# Minibinder design against a DUF2294 family protein

The target is a DUF2294 family protein from Actinomycetota, possibly a single domain of it.

Target sequence: MAVSPEDRSGELGDARVPTDRERISTAIVHTYKREFGKGPESIRVHIADDTVMALLRGGFSIVEESLRRSGRAEVVRDQRRAFGDMVAPTLAAAVSEVIGREVVQVLADTSQDPDLSVVVFVLARA

Starting binder sequence: MTEEEKKKYLEELLEEYGKTEAEREYIRKVHKHAVENPDDDEVFLNTPNISIEMFKLSHVIKRVLQ

Folding the sequences together gives this model.
Amino acid sequence: MAVSPEDRSGELGDARVPTDRERISTAIVHTYKREFGKGPESIRVHIADDTVMALLRGGFSIVEESLRRSGRAEVVRDQRRAFGDMVAPTLAAAVSEVIGREVVQVLADTSQDPDLSVVVFVLARA
Amino acid sequence: MTEEEKKKYLEELLEEYGKTEAEREYIRKVHKHAVENPDDDEVFLNTPNISIEMFKLSHVIKRVLQ
């Protein structure tokens, strides 16, 4: 039986355990792939004090790019904001599970030029 | 890791996990990024058509190369 991709990580001492950043990036990308059929081209996950920031870059669909080129970027922005609202509870639960702290607020926004979305998870103070 | 070891690792990754051209392109992209950015532990590469399992593999690739 073929070894799964994750199983190769077990060969690296303390690096065998996924970091919180890795677990969070996986949860976010997985949610986007499952719910919307695609994800960003890259994601940056930054954890500091009582915040987790995810910066998602790229991933315009052909439809979204056509709308942007035709001067209708506001439609893409509105759709992406609605997407964010729809998945925010799922993402918050996943972040909370990874970090072991309650997420008390999710703040998000999106840009269409450049193609960026940001999600900030505010954690309850420990 | 030496440059030769990094190249051999890429060949092994492609043989073991690169079943489609999309998977092979993703593996090459992740390998290149990790080699070129050894100190970056916050950025994770994806593509629209790659499985979550391949995305998780990128974490392993980065750890081996960094």
């Amino acid at each position: 039986m073929a070894v799964s991709p994750e199983d190769r990580s077990g060969e690296l001492g303390d690096a065998r355990v996924p970091t919180d950043r890795e677990r969070i990036s996986t949860a976010i990308v997985h949610t986007y792939k499952r719910e919307f059929g695609k994800g960003p081209e890259s994601i940056r996950v930054h954890i500091a004090d009582d915040t987790v920031m995810a910066l998602l870059r790229g991933g315009f669909s052909i439809v979204e790019e056509s709308l942007r080129r035709s001067g209708r970027a506001e439609v893409v922005r509105d759709q992406r904001r609605a997407f964010g609202d729809m998945v925010a509870p799922t993402l918050a639960a996943a972040v909370s599970e990874v970090i072991g702290r309650e997420v008390v607020q999710v703040l998000a926004d999106t840009s269409q030029d450049p193609d960026l979305s940001v999600v900030v998870f505010v954690l309850a103070r420990a | 890791m030496t440059e030769e070891e990094k190249k051999k690792y890429l060949e092994e990754l492609l043989e073991e996990y690169g079943k489609t051209e999309a998977e092979r392109e993703y593996i090459r992209k992740v390998h290149k990024h990790a080699v070129e950015n050894p100190d970056d532990d916050e950025v994770f590469l994806n593509t629209p058509n790659i499985s979550i399992e391949m995305f998780k593999l990128s974490h392993v690739i980065k750890r081996v190369l960094q």

Every change in binding reported here is a computer model's judgement of a predicted interface, so neither the structures nor the outcomes are measured.

## The binder's strand and third helix

Round 1 makes the mutations Y17→E, T47→S and R63→W in the starting binder, and the variant outperforms it in silico. In helix 3, binder position 63 trades a salt bridge with target E22 for packing against target R8 and R16, plausibly because a flat indole stacks well on arginine. Binder position 17, in helix 1, lets go of target P5 and R8, while binder V60 picks up P5. Loop residue S47 keeps the backbone hydrogen bond to target K33. No single mutation can take the credit, and all three pass into the template, the design on which later rounds build.

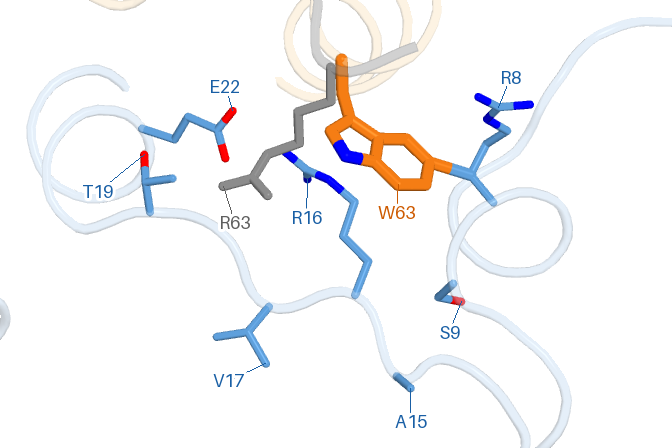
R63→W near target R8, R16 and E22, with the old side chain in gray, the new one in orange and target residues in blue. Here and below, any dashes link polar atoms that lie close in one sampled model; the text goes by what most predictions agree on, which may be fewer bonds.

Round 2 combines F44→K, N46→Y and S47→P, and predicted affinity is far lower. In the template, the binder's strand residue F44 lies against target R21, E22, S25 and I43 and pairs its backbone with I43. The lysine reaches only target S42. In the following binder loop, N46 hydrogen-bonds to target K33 and the backbones of P40 and E41, whereas tyrosine just grazes E41, and proline at 47 loses the bond to K33. The binder shifts, and its E42 unpairs from target V45, suggesting that the whole strand pairing has slipped. The template stays.

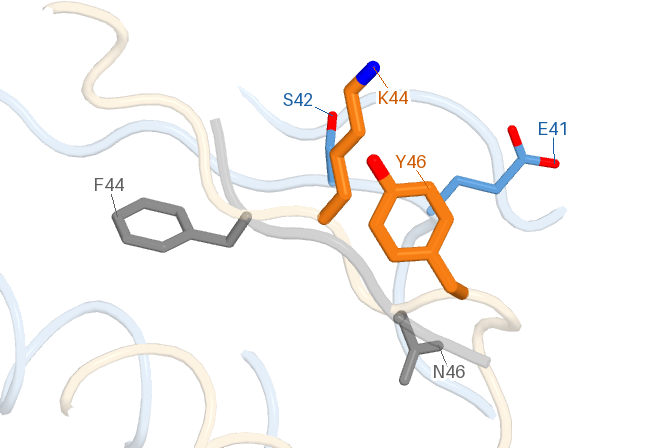
F44→K and N46→Y near target E41 and S42, with the old binder laid onto the new pose.

Round 3 tries H59→K in helix 3, which is predicted to bind much worse and is dropped. Like histidine, the lysine rests on target E22, and it even adds a hydrogen bond to target S25, although binder V60 loses target P5. These contacts do not explain so large a fall.

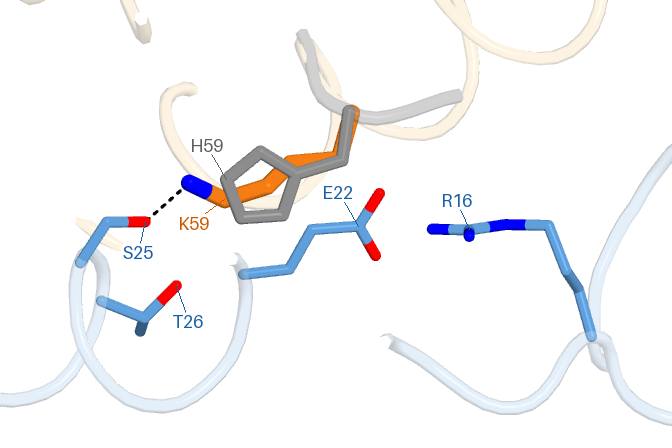
H59→K beside target E22, S25 and T26.

Round 4 brings together V43→E, F44→L and F55→L, and the variant comes out far behind in the prediction. The model cannot place it reliably on the target. In the template, binder V43 leans on target R44, and binder F55, in helix 3, covers target S25, T26 and V29. Leucines may be too small to replace the two rings, but the mutations are not separated here, and none is kept.

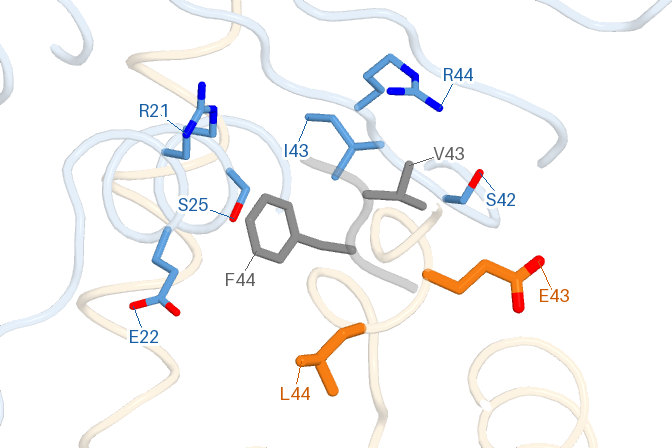
F44→L and V43→E near target R21, S25, I43 and R44, with the variant laid onto the template's pose.

Round 5 tests F44→K alone, and computed binding goes down sharply. No dependable binding arrangement emerges, so this mutation is damaging without its round 2 partners. The phenylalanine, which stays, sits between the target's helix and its edge strand. A flexible, charged lysine probably fills that space poorly and brings a positive charge close to target R21.

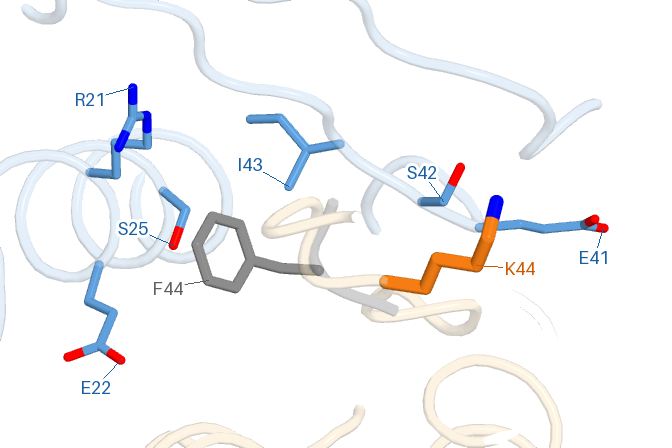
F44→K near target R21, E22, S25 and I43, with the variant laid onto the template's pose.

## The target's N-terminal stretch and edge strand

Round 6 makes Y9→I in binder helix 1, and it underperforms badly in silico. The tyrosine touches only target V3, yet without it the binder's placement becomes uncertain. That contact seems too small to account for the result, and the ring may also support the binder's own fold. The template keeps Y9.

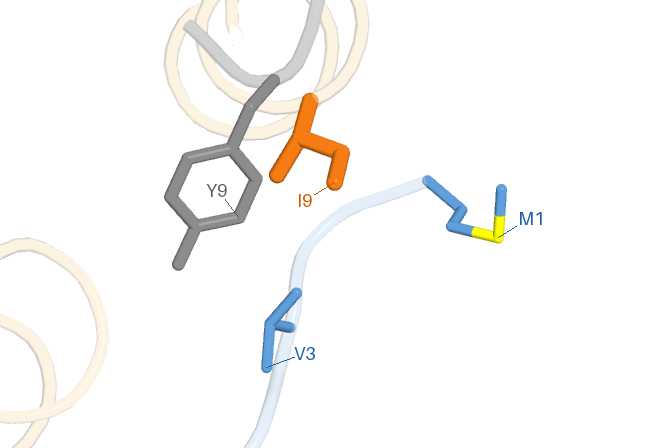
Y9→I near target M1 and V3, with the variant laid onto the template's pose.

Round 7 introduces E12→Y, E42→W and V64→Q, and the variant is predicted to bind far worse. Binder E42, in the loop before the strand, forms salt bridges with target R21 and R44, hydrogen-bonds to H46 and pairs with the backbone of V45. Tryptophan replaces all this with packing on target I43 and R44, and binder F44 comes away from target R21, E22 and S25. Binder position 12 also releases target A2, and position 64 releases V3 and R8. The disruption around position 42 is a plausible cause, though it is not isolated. The template is unchanged.

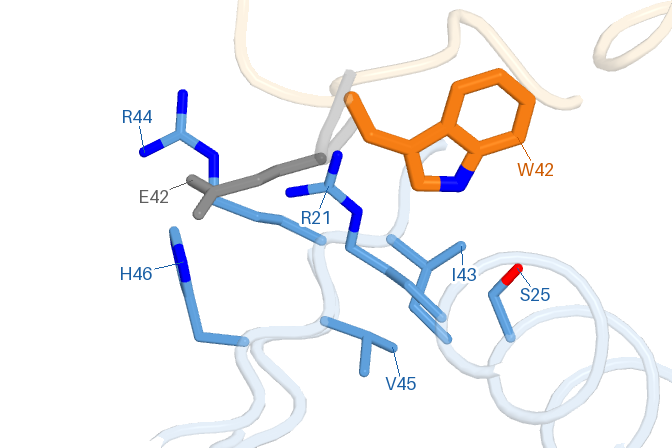
E42→W among target R21, I43, R44, V45 and H46.

Round 8 tries V60→M in helix 3, and predicted affinity stays about level. Valine packs against target P5, whereas methionine only brushes target R16, and binder W63 loses target R8. These contacts near the target's N-terminus therefore appear dispensable. The template retains valine.

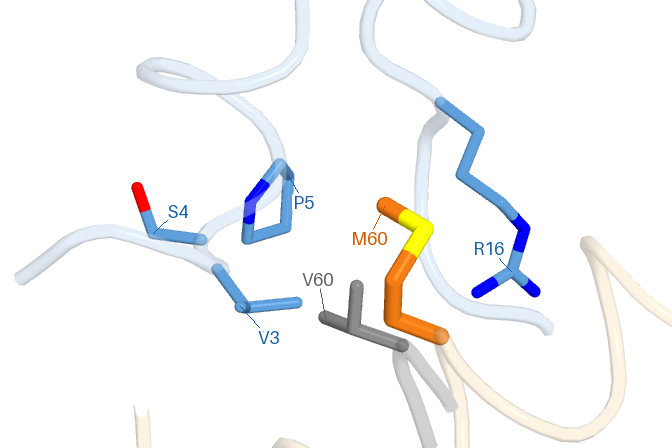
V60→M near target V3, P5 and R16.

## The target's helix face and its flanks

Round 9 combines D41→E, S47→W and F55→H, and computed binding drops steeply. The prediction does not settle on a position for the binder. In the template, loop residue D41 forms a salt bridge with target R21, S47 holds target K33 through its backbone, and F55 lies on the target helix. A polar histidine may suit target V29 poorly, and tryptophan may crowd the loop, but their shares are unknown. All three are discarded.

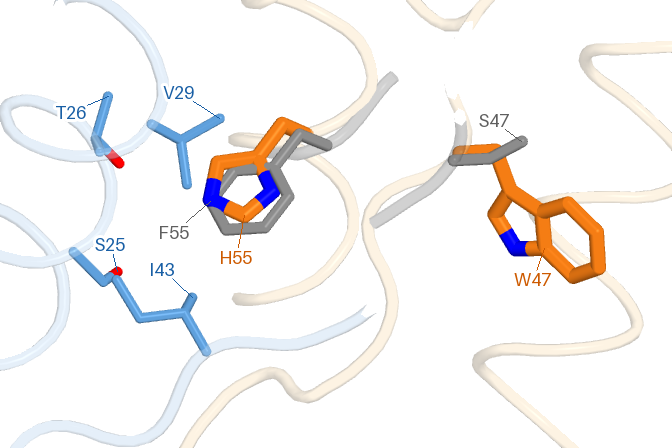
F55→H and S47→W, with target S25, T26, V29 and I43 drawn.

Round 10 makes E42→N, I50→Q and F55→M, and this variant comes out well behind in the prediction. Its interface is too uncertain to read. Asparagine lacks the charge that binder E42 offers the target's arginines, and methionine lacks the ring of binder F55. The binder's loop residue I50 binds target K33 through its backbone, so the cost of glutamine there is unclear. The template stands.

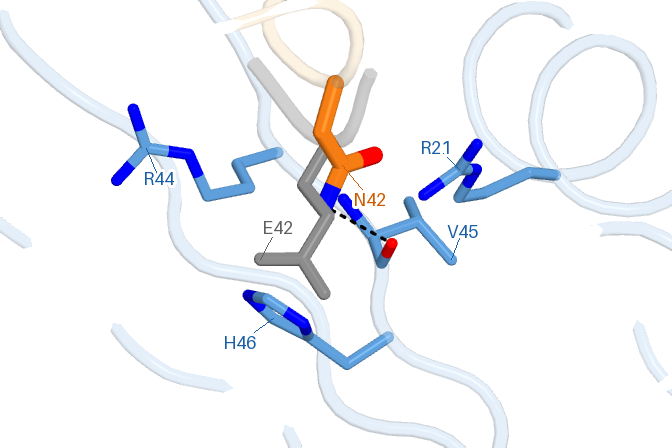
E42→N near target R21, R44, V45 and H46.

Round 11 substitutes H59→I, and predicted affinity is much lower. The binder no longer docks convincingly. With both a long, charged side chain and a branched, nonpolar one faring poorly, the compact polar ring of histidine may be a particular fit beside target E22. H59 stays.

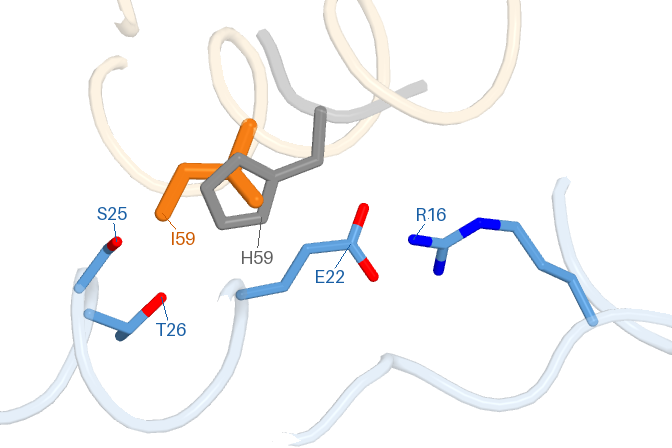
H59→I near target E22, S25 and T26.

Round 12 makes E16→Y in binder helix 1, and the variant is predicted to bind better. Neither side chain keeps a steady hold on the target. Elsewhere, binder E42 gains packing against target V45 and binder V60 loses target P5. The contacts give no clear reason for the gain, which may be indirect, through the binder's own packing or charge. Y16 joins the template.

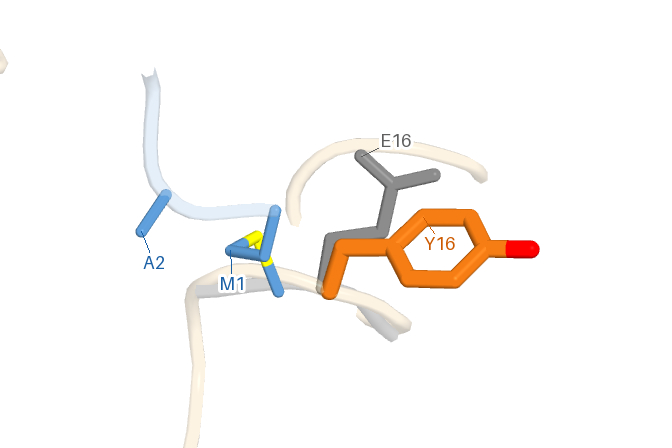
E16→Y near target M1 and A2.

Round 13 tests F55→I alone, and it underperforms the new template by a wide margin in silico. Phenylalanine spans target S25, T26 and V29, but isoleucine reaches only V29. The loop before the binder's strand also rearranges: its D40 and D41 form salt bridges with target R44, while its E42 loses target R21 and the backbone pairing with V45. Hydrophobicity alone seems insufficient here, and the broad ring may help seat the rest of the interface. F55 is retained.

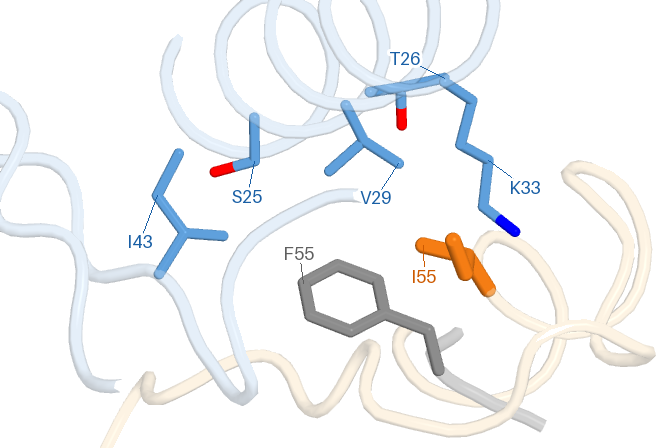
F55→I against target S25, T26 and V29.

## The loops flanking the strand and nearby helix positions

Round 14 combines F44→Y, L45→A and N46→L, and computed binding goes far down. No trustworthy complex is predicted. Leucine cannot make the side-chain hydrogen bonds available to binder N46 near target K33 and P40, and tyrosine adds a hydroxyl to a closely packed site. Binder L45 only skims target E41 and S42, though it could matter to the fold. Any of the three may contribute, and none is carried forward.

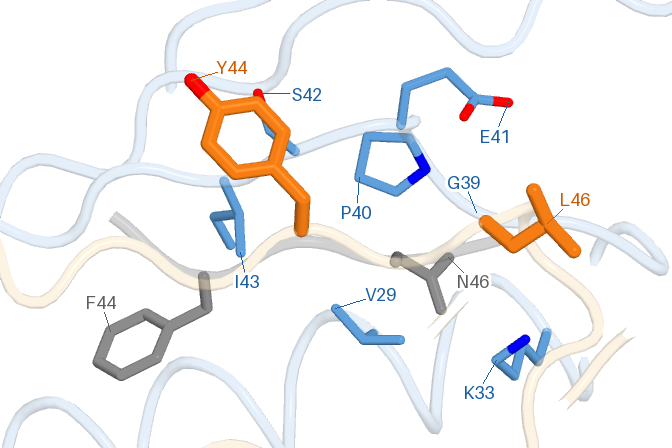
F44→Y and N46→L near target K33, P40, E41 and I43, with the variant laid onto the template's pose.

Round 15 tries I50→V, and the variant performs about the same in silico. Both residues hydrogen-bond to target K33 through the backbone, which is probably why a slightly shorter side chain is tolerated. The template keeps isoleucine.

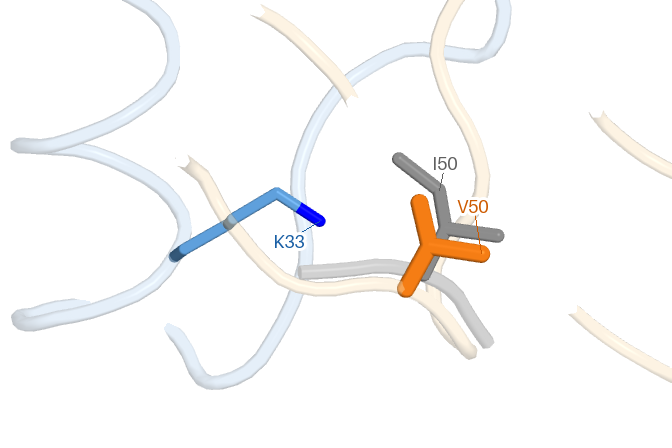
I50→V beside target K33.

Round 16 makes K29→I in binder helix 2, and it is predicted to bind far worse. The lysine makes only glancing contact with target E41, yet the variant has no well-defined placement. Lost charge attraction or a disturbed binder fold could be responsible, but the contacts do not settle it. K29 stays.

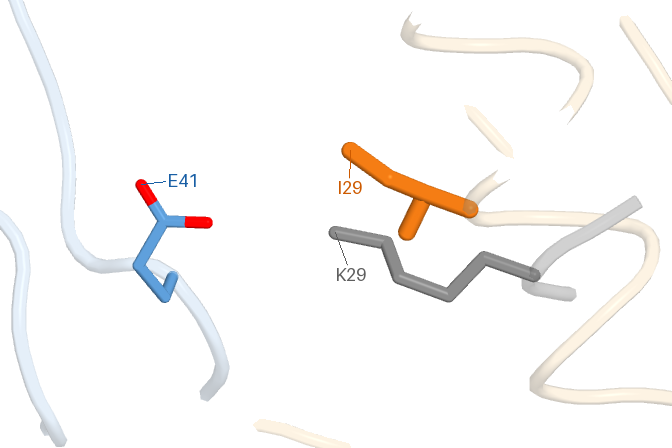
K29→I near target E41, with the variant laid onto the template's pose.

Round 17 substitutes K56→R in helix 3, and predicted affinity is lower. Both side chains rest on target T26, and the only contact lost is between binder F44 and target V45. The bulkier guanidinium group may nudge the binder slightly out of place, so the template keeps lysine.

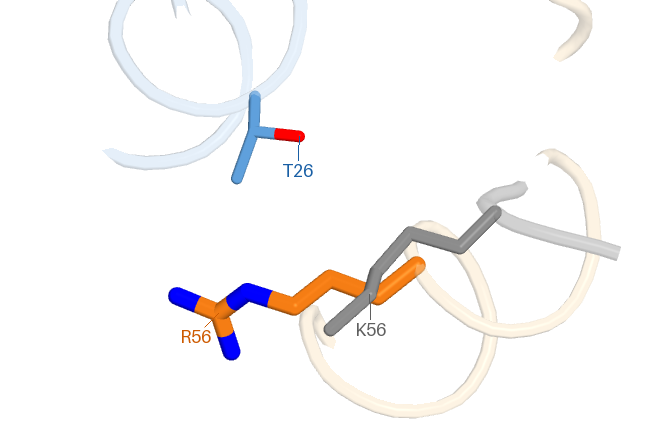
K56→R beside target T26.

Round 18 reverses a charge with E42→R, which comes out behind in the prediction. Arginine preserves the backbone pairing with target V45 and the packing on R21 and H46, but forfeits the salt bridge to R44 and the hydrogen bond to H46. Binder D40 takes over the bridge to R44, and binder Y16 reaches target S4, perhaps limiting the damage. This basic patch appears to prefer an acidic partner, and E42 remains.

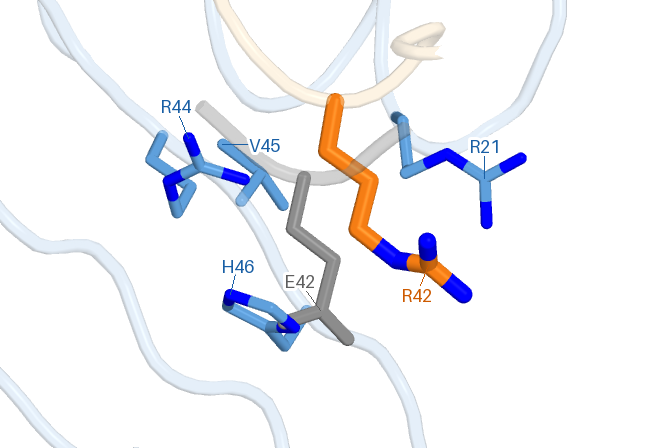
E42→R among target R21, R44, V45 and H46.

Round 19 combines E42→T, V43→R and S47→Q, and computed binding goes down heavily. The model finds no convincing way to seat the binder. Threonine removes the acid facing target R44, while arginine at binder position 43 adds a like charge beside it, so repulsion is plausible. The effect of glutamine at 47 cannot be separated, and the template is unchanged.

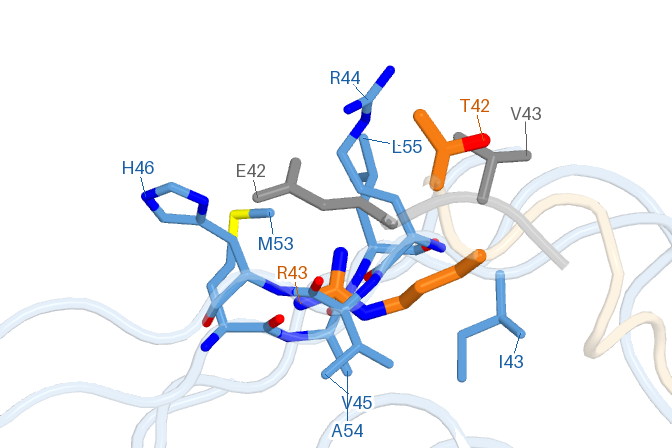
E42→T and V43→R near target I43, R44, V45 and H46, with the variant laid onto the template's pose.

## What the target wants

The best design is the round 12 template, carrying E16→Y, Y17→E, T47→S and R63→W. It is predicted to bind far better than the starting binder, and its interface is modelled with confidence.

Final sequence: MTEEEKKKYLEELLEYEGKTEAEREYIRKVHKHAVENPDDDEVFLNSPNISIEMFKLSHVIKWVLQ

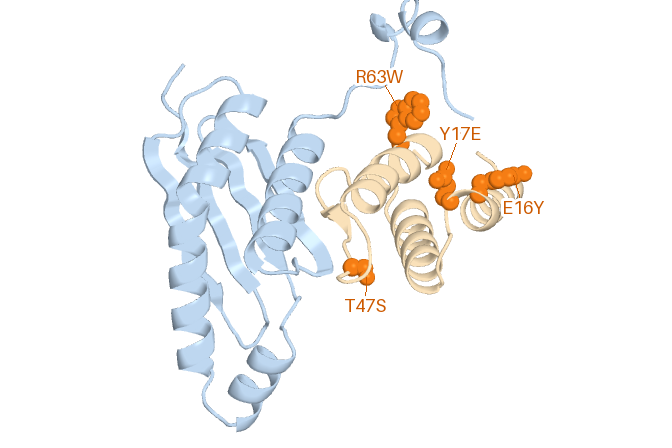
The whole final complex, with the target in pale blue, the binder in pale orange and the side chains that differ from the start as orange spheres.

The predictions favor a binder that pairs its backbone with the target's edge strand at E41, I43 and V45 while covering the adjacent helix from R21 to K33. Phenylalanine is preferred at binder position 44, between that helix and strand, and at 55, across target S25, T26 and V29. Binder I52 extends the cover to target H30, though it is never varied. Histidine is favored at binder position 59, against target E22, and lysine over arginine at 56, against T26.

At one end of the pairing, the modelled interface sets binder D41 and E42 against target R21, R44 and H46, with the preference for an acid tested directly only at 42. At the other, binder N46 and the backbones of 47 and 50 hold target K33. Binder W63 on target R16 belongs to an improving set of mutations, and Y16 helps without steady contact.

The predictions leave some room at binder positions 50 and 60, where valine and methionine respectively are tolerated. They argue against lysine at 44, a smaller aliphatic residue at 55, a positive charge at 42 and either tested replacement of H59. They also warn against treating light contact as freedom to mutate, since isoleucine at binder Y9 or K29 sharply lowers predicted affinity.